# Side-chain requirements of a nanobody interface with a polyubiquitin-like protein

The starting design is a 122-residue nanobody (VHH), modelled against a loop-rich surface of a polyubiquitin-like protein from Protostomia. Every structure and outcome described here is computed, and none rests on a measurement.

Target sequence: MNIFIFFTLVLLITKNADSMQIFVESQTGEIITLQVHPADTIESVKQQIQNEKGIPADQQKMIHRGYPLEDSLTLVDYNIKEESTLYLKN

Starting design: QVQLAESGGGLVQAGGSLRLSCAASGRDSDFDLMGWFRQAPGKERDFVAGILIKIGRTYYADSVKGRFTITRDNYKNTLYLQMDSLKPEDTAVYYCKGSDERGPSYDDIDVWGQGTLVTVSS

Computed backbone of the complex, before any changes:
């Protein structure tokens, strides 16, 4: 039995179990699709958008349900779930 | 059905204080996020303060940080906004909002109160 192959397969299964897809709508109406984890901070989501779209994270204002989101809090703190749409002001 | 009712608005001189209350009533009044918003004449409704109910975390717009305090009485199901060091720029109709995220297939709950007027004179 190849222990390395088994260990690698278990890691791949556990990595994908908790990730989720969310959407970020920009002011121009562009939809950004992100693969995230519920424990990700708002700051880390902003950094992901900066990496993908070049928008500086410190210029991003994330809005959900009309509320601005705090950088240090997580997606799960806000009860943000699979297929949720966030609004980006920049 | 859930209803929110604000009270405590009025006329106050600059430097004064007011406390706003928002009573939640009806079925399914268990929000996961509550907050205060305000609308000055000719402007859009702006965020003032919020509280994440499950973890008790509060946060504020920069313009009110250090002057306003949001609190919630879980027992009375009432949200408060203590407003200190009031300025004429704080003059607005203040609205309470309650929100609960149900997921994409069931309607999210967003409930607004009718508003209470705060006027700050110089």
């Amino acid at each position: 039995m190849n222990i390395f192959i088994f260990f690698t397969l278990v890691l791949l299964i556990t990595k994908n179990a908790d990730s989720m897809q969310i959407f970020v709508e920009s002011q121009t109406g562009e939809i950004i699709t992100l693969q995230v984890h519920p424990a990700d901070t708002i700051e880390s989501v902003k950094q992901q958008i900066q990496n993908e779209k070049g928008i500086p994270a410190d210029q991003q204002k994330m809005i959900h349900r009309g509320y601005p989101l705090e950088d240090s809090l997580t997606l799960v703190d806000y009860n943000i779930k699979e297929e949720s749409t966030l609004y980006l002001k920049n | 059905q859930v209803q929110l009712a604000e009270s405590g608005g009025g006329l106050v001189q600059a430097g004064g204080s007011l406390r706003l209350s928002c009573a939640a009533s009806g079925r399914d009044s268990d929000f996961d996020l509550m907050g205060w918003f305000r609308q000055a004449p000719g402007k859009e409704r702006d965020f003032v303060a919020g509280i994440l109910i499950k973890i008790g975390r509060t946060y504020y717009a920069d313009s009110v940080k250090g002057r306003f305090t949001i609190t919630r009485d879980n027992y009375k199901n009432t949200l408060y906004l203590q407003m200190d060091s009031l300025k004429p720029e704080d003059t607005a109709v203040y609205y309470c909002k309650g929100s609960d995220e149900r997921g994409p297939s069931y309607d999210d709950i967003d409930v607004w109160g009718q508003g209470t007027l705060v006027t700050v004179s110089s």

Residues are numbered sequentially along each chain, not by an antibody scheme. Binder L33 in CDR1, framework residues F37 and F47, and K97 in CDR3 gather around target Y67. CDR2 lies across target P68, E70, L73, D77 and Y78, while the acidic CDR3 residues E101, D108 and D110 form salt bridges with target R65. Each step mutates the running best, which is initially this design.

## 1. L52M + Y59G

Binder L52 rests against target L73, D77 and Y78. Binder Y59 contacts target P68 and E70 and hydrogen-bonds to the P68 backbone. The double mutant ranks lower and is set aside.

M52 still reaches target L73 and Y78, but G59 makes no lasting contact. Losing the tyrosine is a plausible cost, although the two mutations cannot be separated.

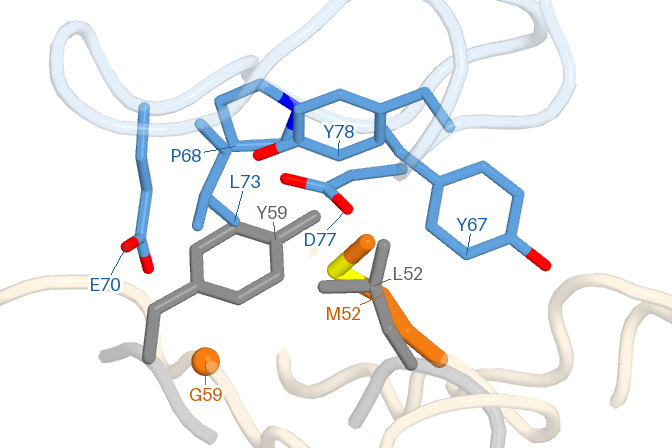
L52M + Y59G near target P68, E70, L73 and Y78, with old side chains in gray, new ones in orange and target residues in blue. In every panel, a dashed line is a polar contact in that particular model; the text goes by what most predictions agree on, which may be fewer bonds.

## 2. L33I + E101D

Binder L33 lies against target Y67, while E101 hydrogen-bonds to target H64, N79 and S84 and pairs with R65. Computed binding is essentially unchanged, so the starting design stays.

I33 keeps the contact with target Y67, whereas D101 only grazes the target. This suggests that the glutamate's polar network is dispensable, unless the isoleucine compensates for it.

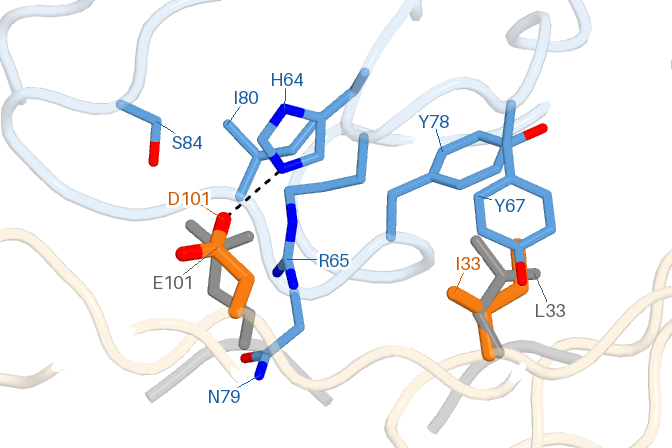
L33I + E101D with target H64, R65, Y67, N79 and S84.

## 3. K97Y

Binder K97 lies along target Y67, forms a backbone hydrogen bond with it, and also bonds to the backbone of target R65. The mutation is strongly disfavored by the calculation and is dropped.

No reliable pose emerges. A rigid, neutral ring probably cannot replace a slender, flexible chain tipped with a charged hydrogen-bond donor.

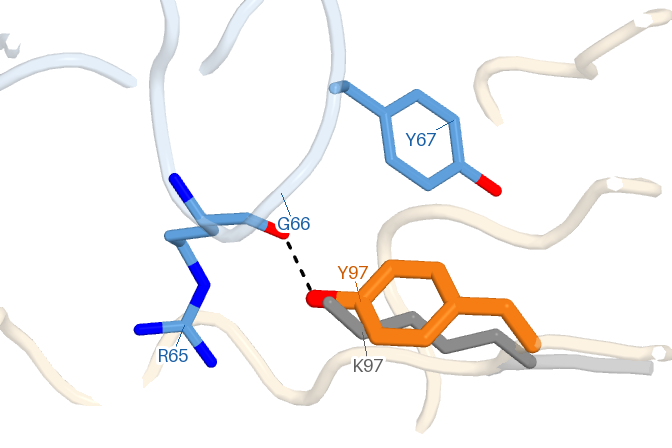
K97Y beside target R65, G66 and Y67.

## 4. S99I

Binder S99 makes only glancing contact with target R65 and Y67. Isoleucine here is expected to enhance affinity, and the mutant becomes the running best.

I99 settles against both residues. Its branched hydrocarbon likely fills space that serine leaves between the tyrosine ring and the aliphatic stem of the arginine.

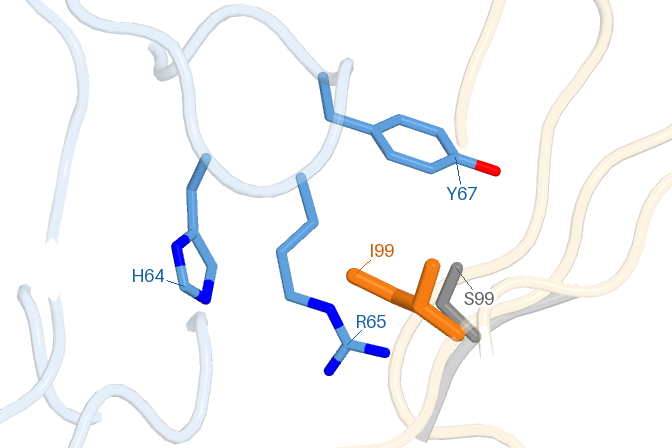
S99I with target H64, R65 and Y67.

## 5. L52D

In the running best, binder L52 touches target D77 and Y78. Computed binding goes down sharply with aspartate, and leucine is retained.

The model cannot place this binder with confidence. A carboxylate would plausibly be repelled by target D77 and be costly to bury against an aromatic ring.

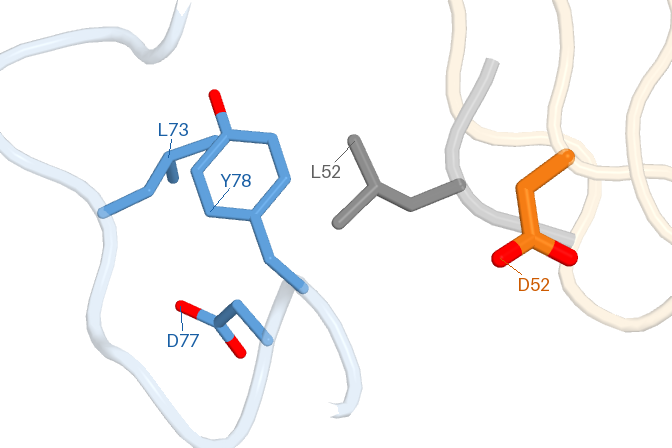
L52D facing target L73, D77 and Y78.

## 6. L33E

Binder L33 now contacts both target Y67 and Y78. The glutamate variant ranks far lower and is discarded.

Its binding geometry is uncertain. Since isoleucine is tolerated within the pair in step 2, the likely problem is a charge at a site suited to a nonpolar group.

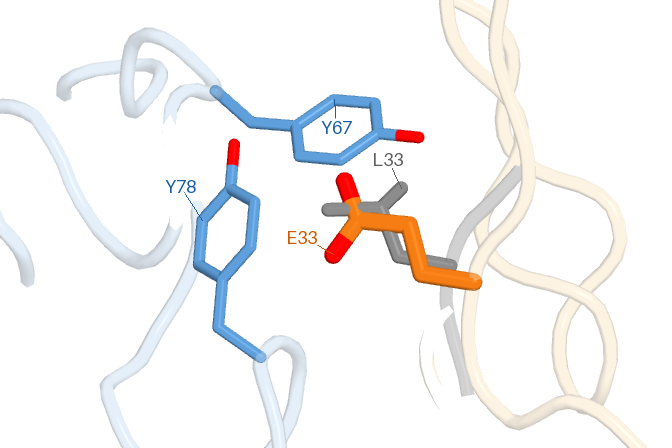
L33E next to target Y67 and Y78.

## 7. G35M

Binder G35 hydrogen-bonds through its backbone to target Y67. Methionine is expected to reduce affinity greatly, so glycine stays.

No dependable complex is predicted. The target ring probably approaches the binder backbone too closely to leave room for a side chain.

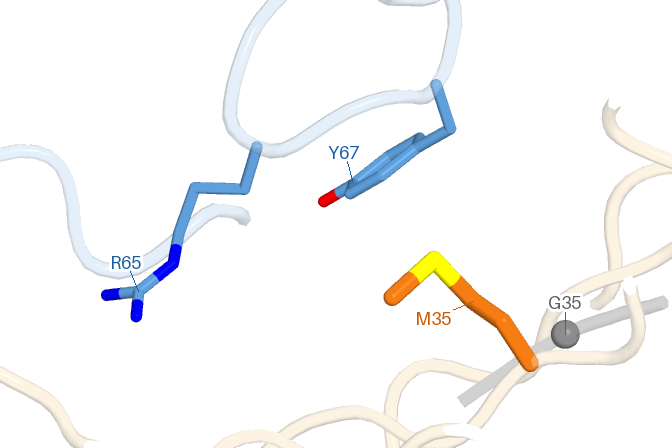
G35M with target R65 and Y67.

## 8. K97L

Leucine replaces the binder lysine that flanks target Y67 and bonds to the backbone of target R65. The calculation strongly disfavors the change, which is not kept.

As with tyrosine, the pose is unresolved. Hydrophobic bulk alone appears insufficient, pointing to a need for lysine's reach, flexibility or amino group.

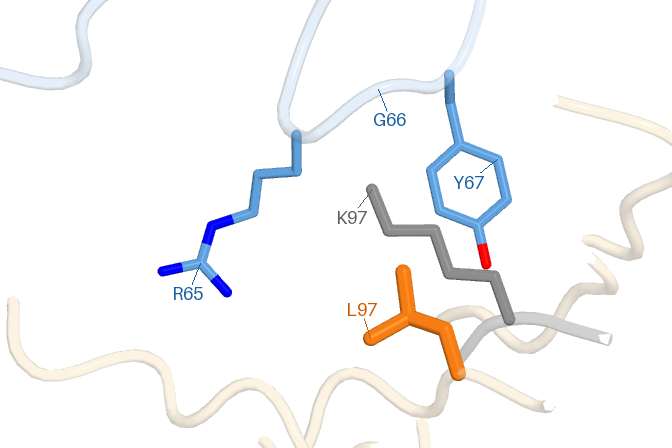
K97L alongside target R65, G66 and Y67.

## 9. D110Q

Binder D110 forms a salt bridge with target R65. With glutamine the design ranks about the same, and the running best keeps aspartate.

Q110 leans on the arginine without pairing charges, and binder I109 loses its backbone hydrogen bond to it. This salt bridge seems expendable, perhaps because CDR3 has other acidic residues nearby.

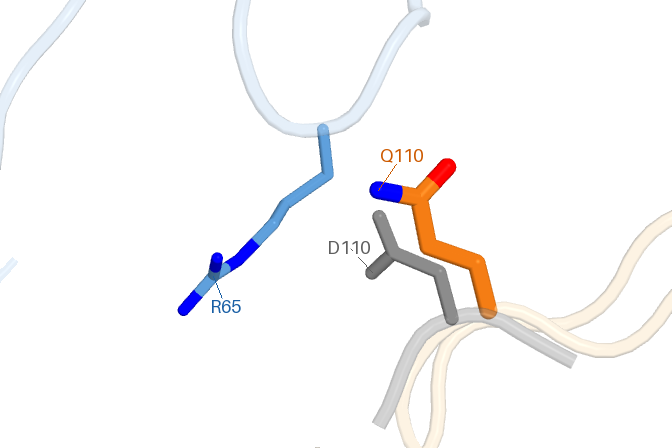
D110Q beside target R65.

## 10. L52Y + D100E

Binder L52 meets target D77 and Y78, and the backbone of binder D100 hydrogen-bonds to target R65. Together the mutations send computed binding far down, and neither is adopted.

There is no trustworthy pose to inspect. Tyrosine may crowd the leucine site, or glutamate may disturb CDR3, but their shares are unknown.

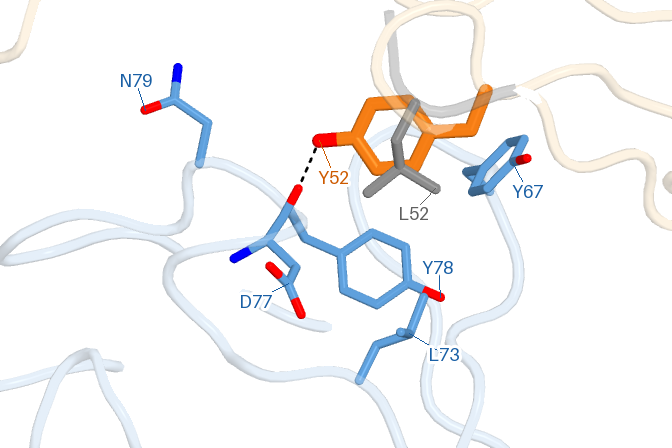
L52Y, one mutation of the pair, with target L73, D77 and Y78.

## 11. E101D + Y106G

At this stage binder E101 hydrogen-bonds to target H64, while binder Y106 has no persistent target contact. The pair ranks higher and joins S99I in the running best.

D101 keeps that bond and adds a salt bridge to target R65, although binder I109 loses its backbone bond there. G106 also stays free of steady contact. The shorter acid may fit better, or glycine may let the loop rearrange. Neither is isolated, and E101D brings no net gain in the context of step 2.

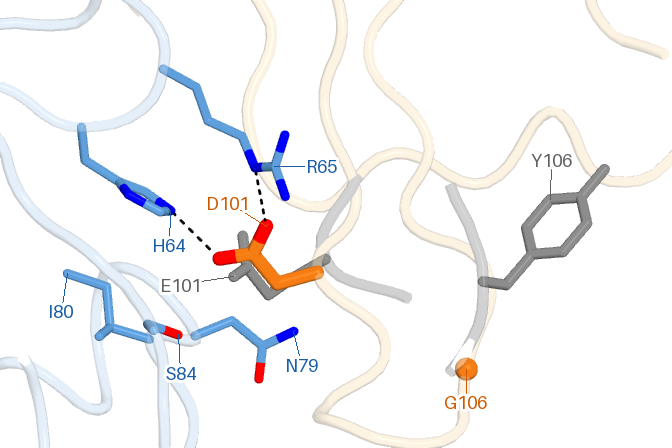
E101D + Y106G with target H64, R65, N79 and S84.

## 12. L52M + K97Y

Binder L52 currently rests on target Y78, and K97 contacts target Y67 through packing and a backbone hydrogen bond. This combination is expected to reduce affinity severely and is rejected.

The binder finds no well-defined placement. K97Y alone has the same effect in step 3, so it probably suffices here, and little is learned about methionine.

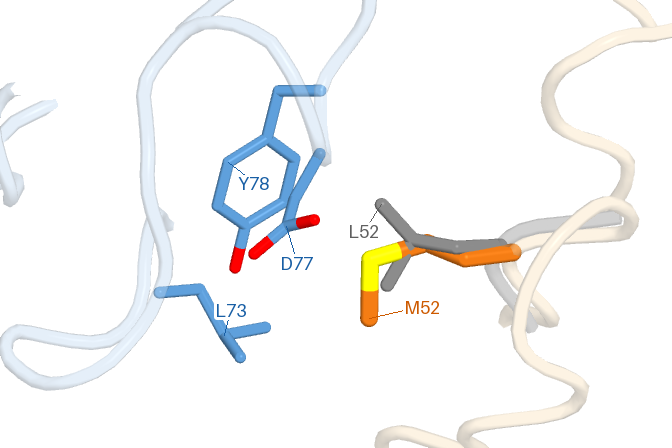
L52M, one mutation of the pair, near target L73, D77 and Y78.

## 13. D32S

Binder D32 touches target N79 and hydrogen-bonds to it. Computed binding goes up with serine, which is carried forward.

S32 keeps the contact without the bond. Binder D101 trades target H64 and R65 for a hydrogen bond to N79 and a salt bridge with K81. Binder D108 gains a backbone bond to target R65, while L33 leaves target Y78. The benefit may be indirect, with a small neutral residue letting the acidic CDR3 settle around target N79.

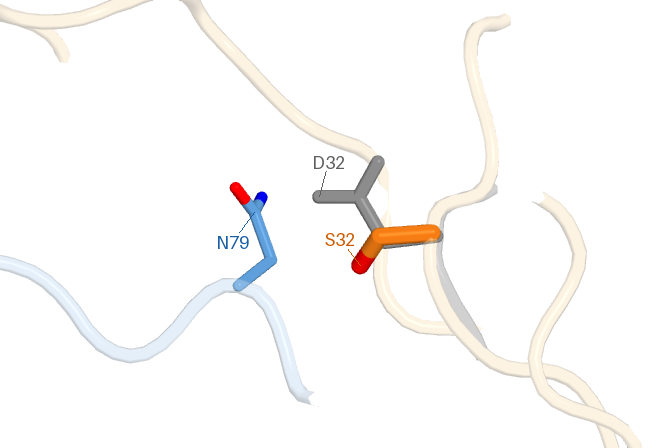
D32S next to target N79.

## 14. G103S + D110E

The backbone of binder G103 hydrogen-bonds to target K81, and D110 lies against target R65 in a salt bridge. The calculation disfavors the pair, leaving the running best unchanged.

Both new residues preserve these interactions, but the salt bridge from binder D108 moves from target K81 to R65. That shift might matter, though the contacts offer no clear explanation.

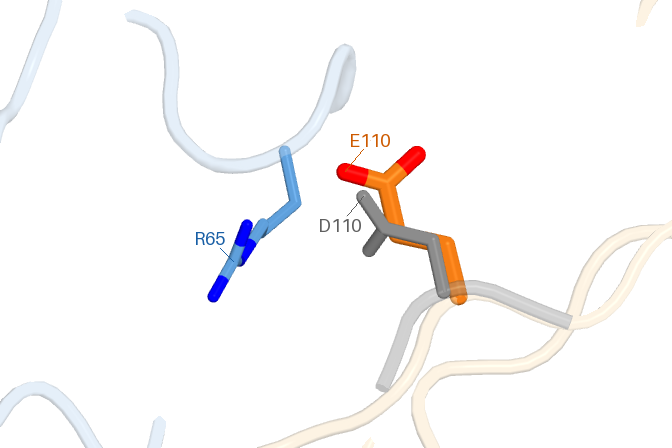
D110E, one mutation of the pair, beside target R65.

## 15. L52Y + D108Y

Binder L52 contacts target D77 and Y78, while D108 pairs with target K81 and makes a backbone bond to target R65. The variant ranks far lower and is not retained.

Y52 touches only target Y78. Y108 meets target H64 and bonds to the backbones of N79 and K81, but the salt bridge is gone. Binder S32 also loses target N79, and Y59 its bond to target P68. One or both rings may push the interface out of register.

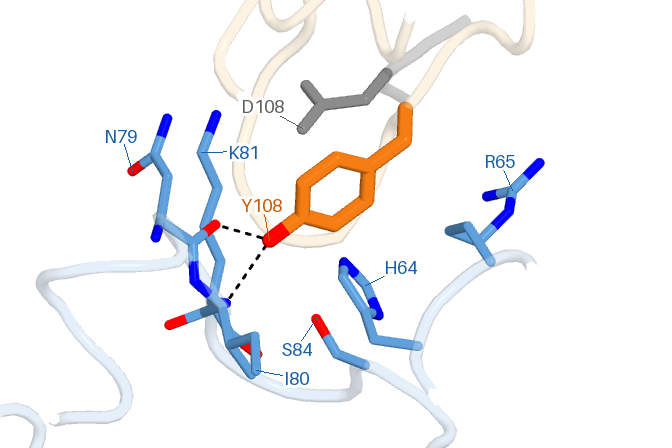
D108Y, one mutation of the pair, among target H64, R65, N79 and K81.

## 16. K54L

Binder K54, in CDR2, has no stable contact with the target. Leucine leaves predicted affinity about where it is, and lysine remains.

L54 is similarly unengaged, which likely explains the indifference. Elsewhere, binder D110 loses its packing against target R65 at no evident cost.

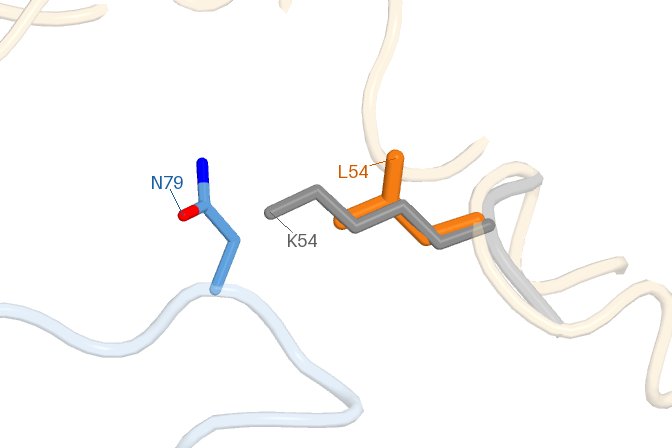
K54L shown with target N79.

## 17. G35A

Alanine adds just a methyl group to binder G35, whose backbone bonds to target Y67. Computed binding goes down steeply, and the mutation is dropped.

A35 presses on that tyrosine, binder K97 loses its backbone bond to it, and binder L33 gains contact with target Y78. Taken with G35M, this suggests that even the smallest side chain unseats the target ring.

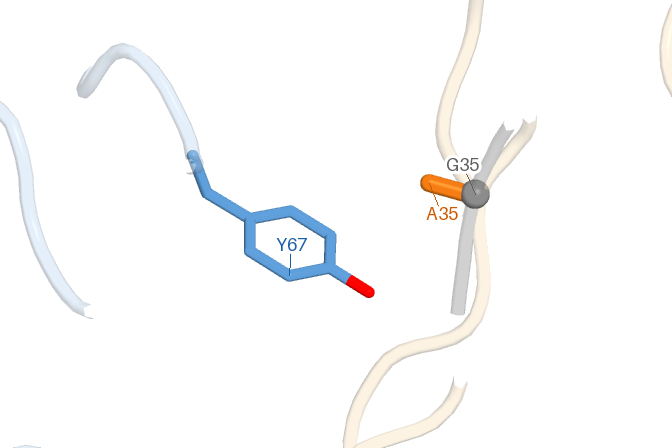
G35A beside target Y67.

## 18. L52F

Binder L52, lying against target D77 and Y78, is exchanged for phenylalanine. The design ranks lower, so leucine stays.

F52 keeps both contacts and adds target L73, and binder L33 reaches target Y78. However, binder R57 loses its salt bridge to target E70. The larger ring may disturb its CDR2 neighbors, so touching more of the target need not mean a better fit.

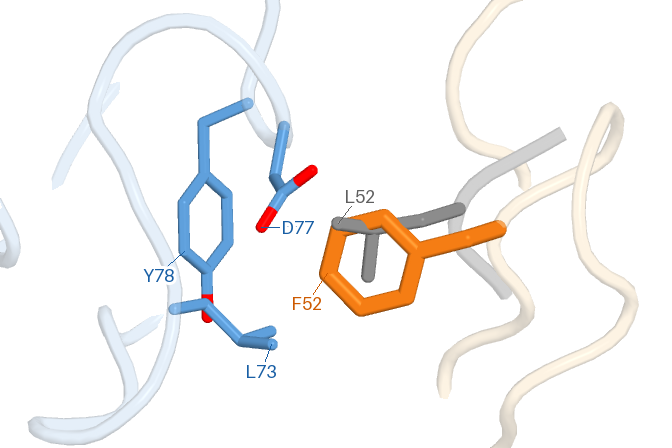
L52F with target L73, D77 and Y78.

## 19. Y59M

Binder Y59 covers target P68 and E70 and hydrogen-bonds to the P68 backbone. The calculation is about neutral toward methionine, and the running best is kept.

M59 only brushes the target. Binder L33 gains target Y78, while binder L52 and D110 lose packing against target D77 and R65, respectively. The tyrosine's contacts thus appear dispensable, and the decline in step 1 could reflect glycine's flexibility, the complete loss of a side chain, or L52M.

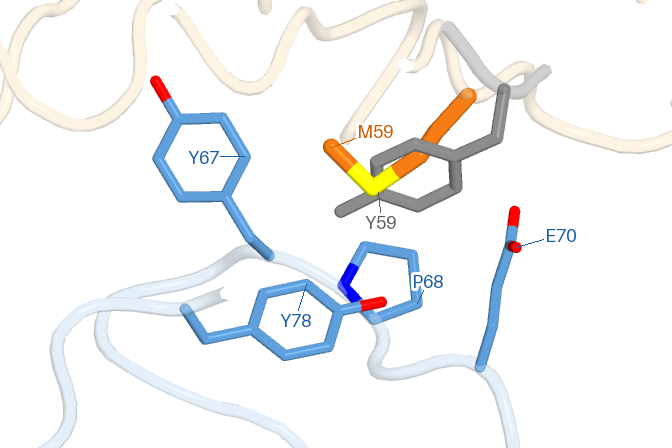
Y59M near target Y67, P68, E70 and Y78.

## The final design and what the target favors

The best design overall comes from step 13 and carries D32S + S99I + E101D + Y106G. It ranks far higher than the start, and its interface is predicted with confidence.

Final design: QVQLAESGGGLVQAGGSLRLSCAASGRDSDFSLMGWFRQAPGKERDFVAGILIKIGRTYYADSVKGRFTITRDNYKNTLYLQMDSLKPEDTAVYYCKGIDDRGPSGDDIDVWGQGTLVTVSS

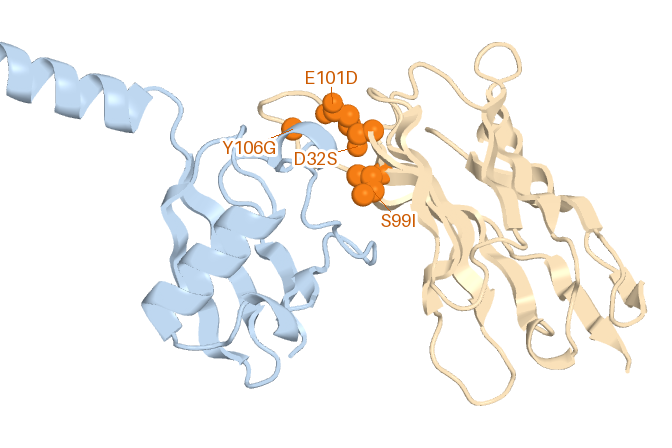
The whole final complex, with the target in pale blue, the binder in pale orange and side chains that differ from the start as orange spheres.

Above all, the predictions favor a close fit around target Y67. On the binder, this means glycine at 35, lysine at 97, an aliphatic residue at 33 and isoleucine at 99, which also contacts target R65. Framework F37 and F47 complete this site, though neither is varied. Against target D77 and Y78, leucine at binder position 52 is preferred to both aspartate and phenylalanine.

Around target R65, N79 and K81, the calculations favor a small neutral serine at binder position 32 beside an acidic CDR3, with D101 and G106 supported only as a pair. Binder positions 54, 59 and 110 are more permissive, accepting leucine, methionine and glutamine, respectively, with little predicted change.

The changes to avoid, by these predictions, are adding a side chain at binder position 35, replacing K97 with a hydrophobic or aromatic residue, putting a negative charge at 33 or 52, and introducing aromatic bulk at 52.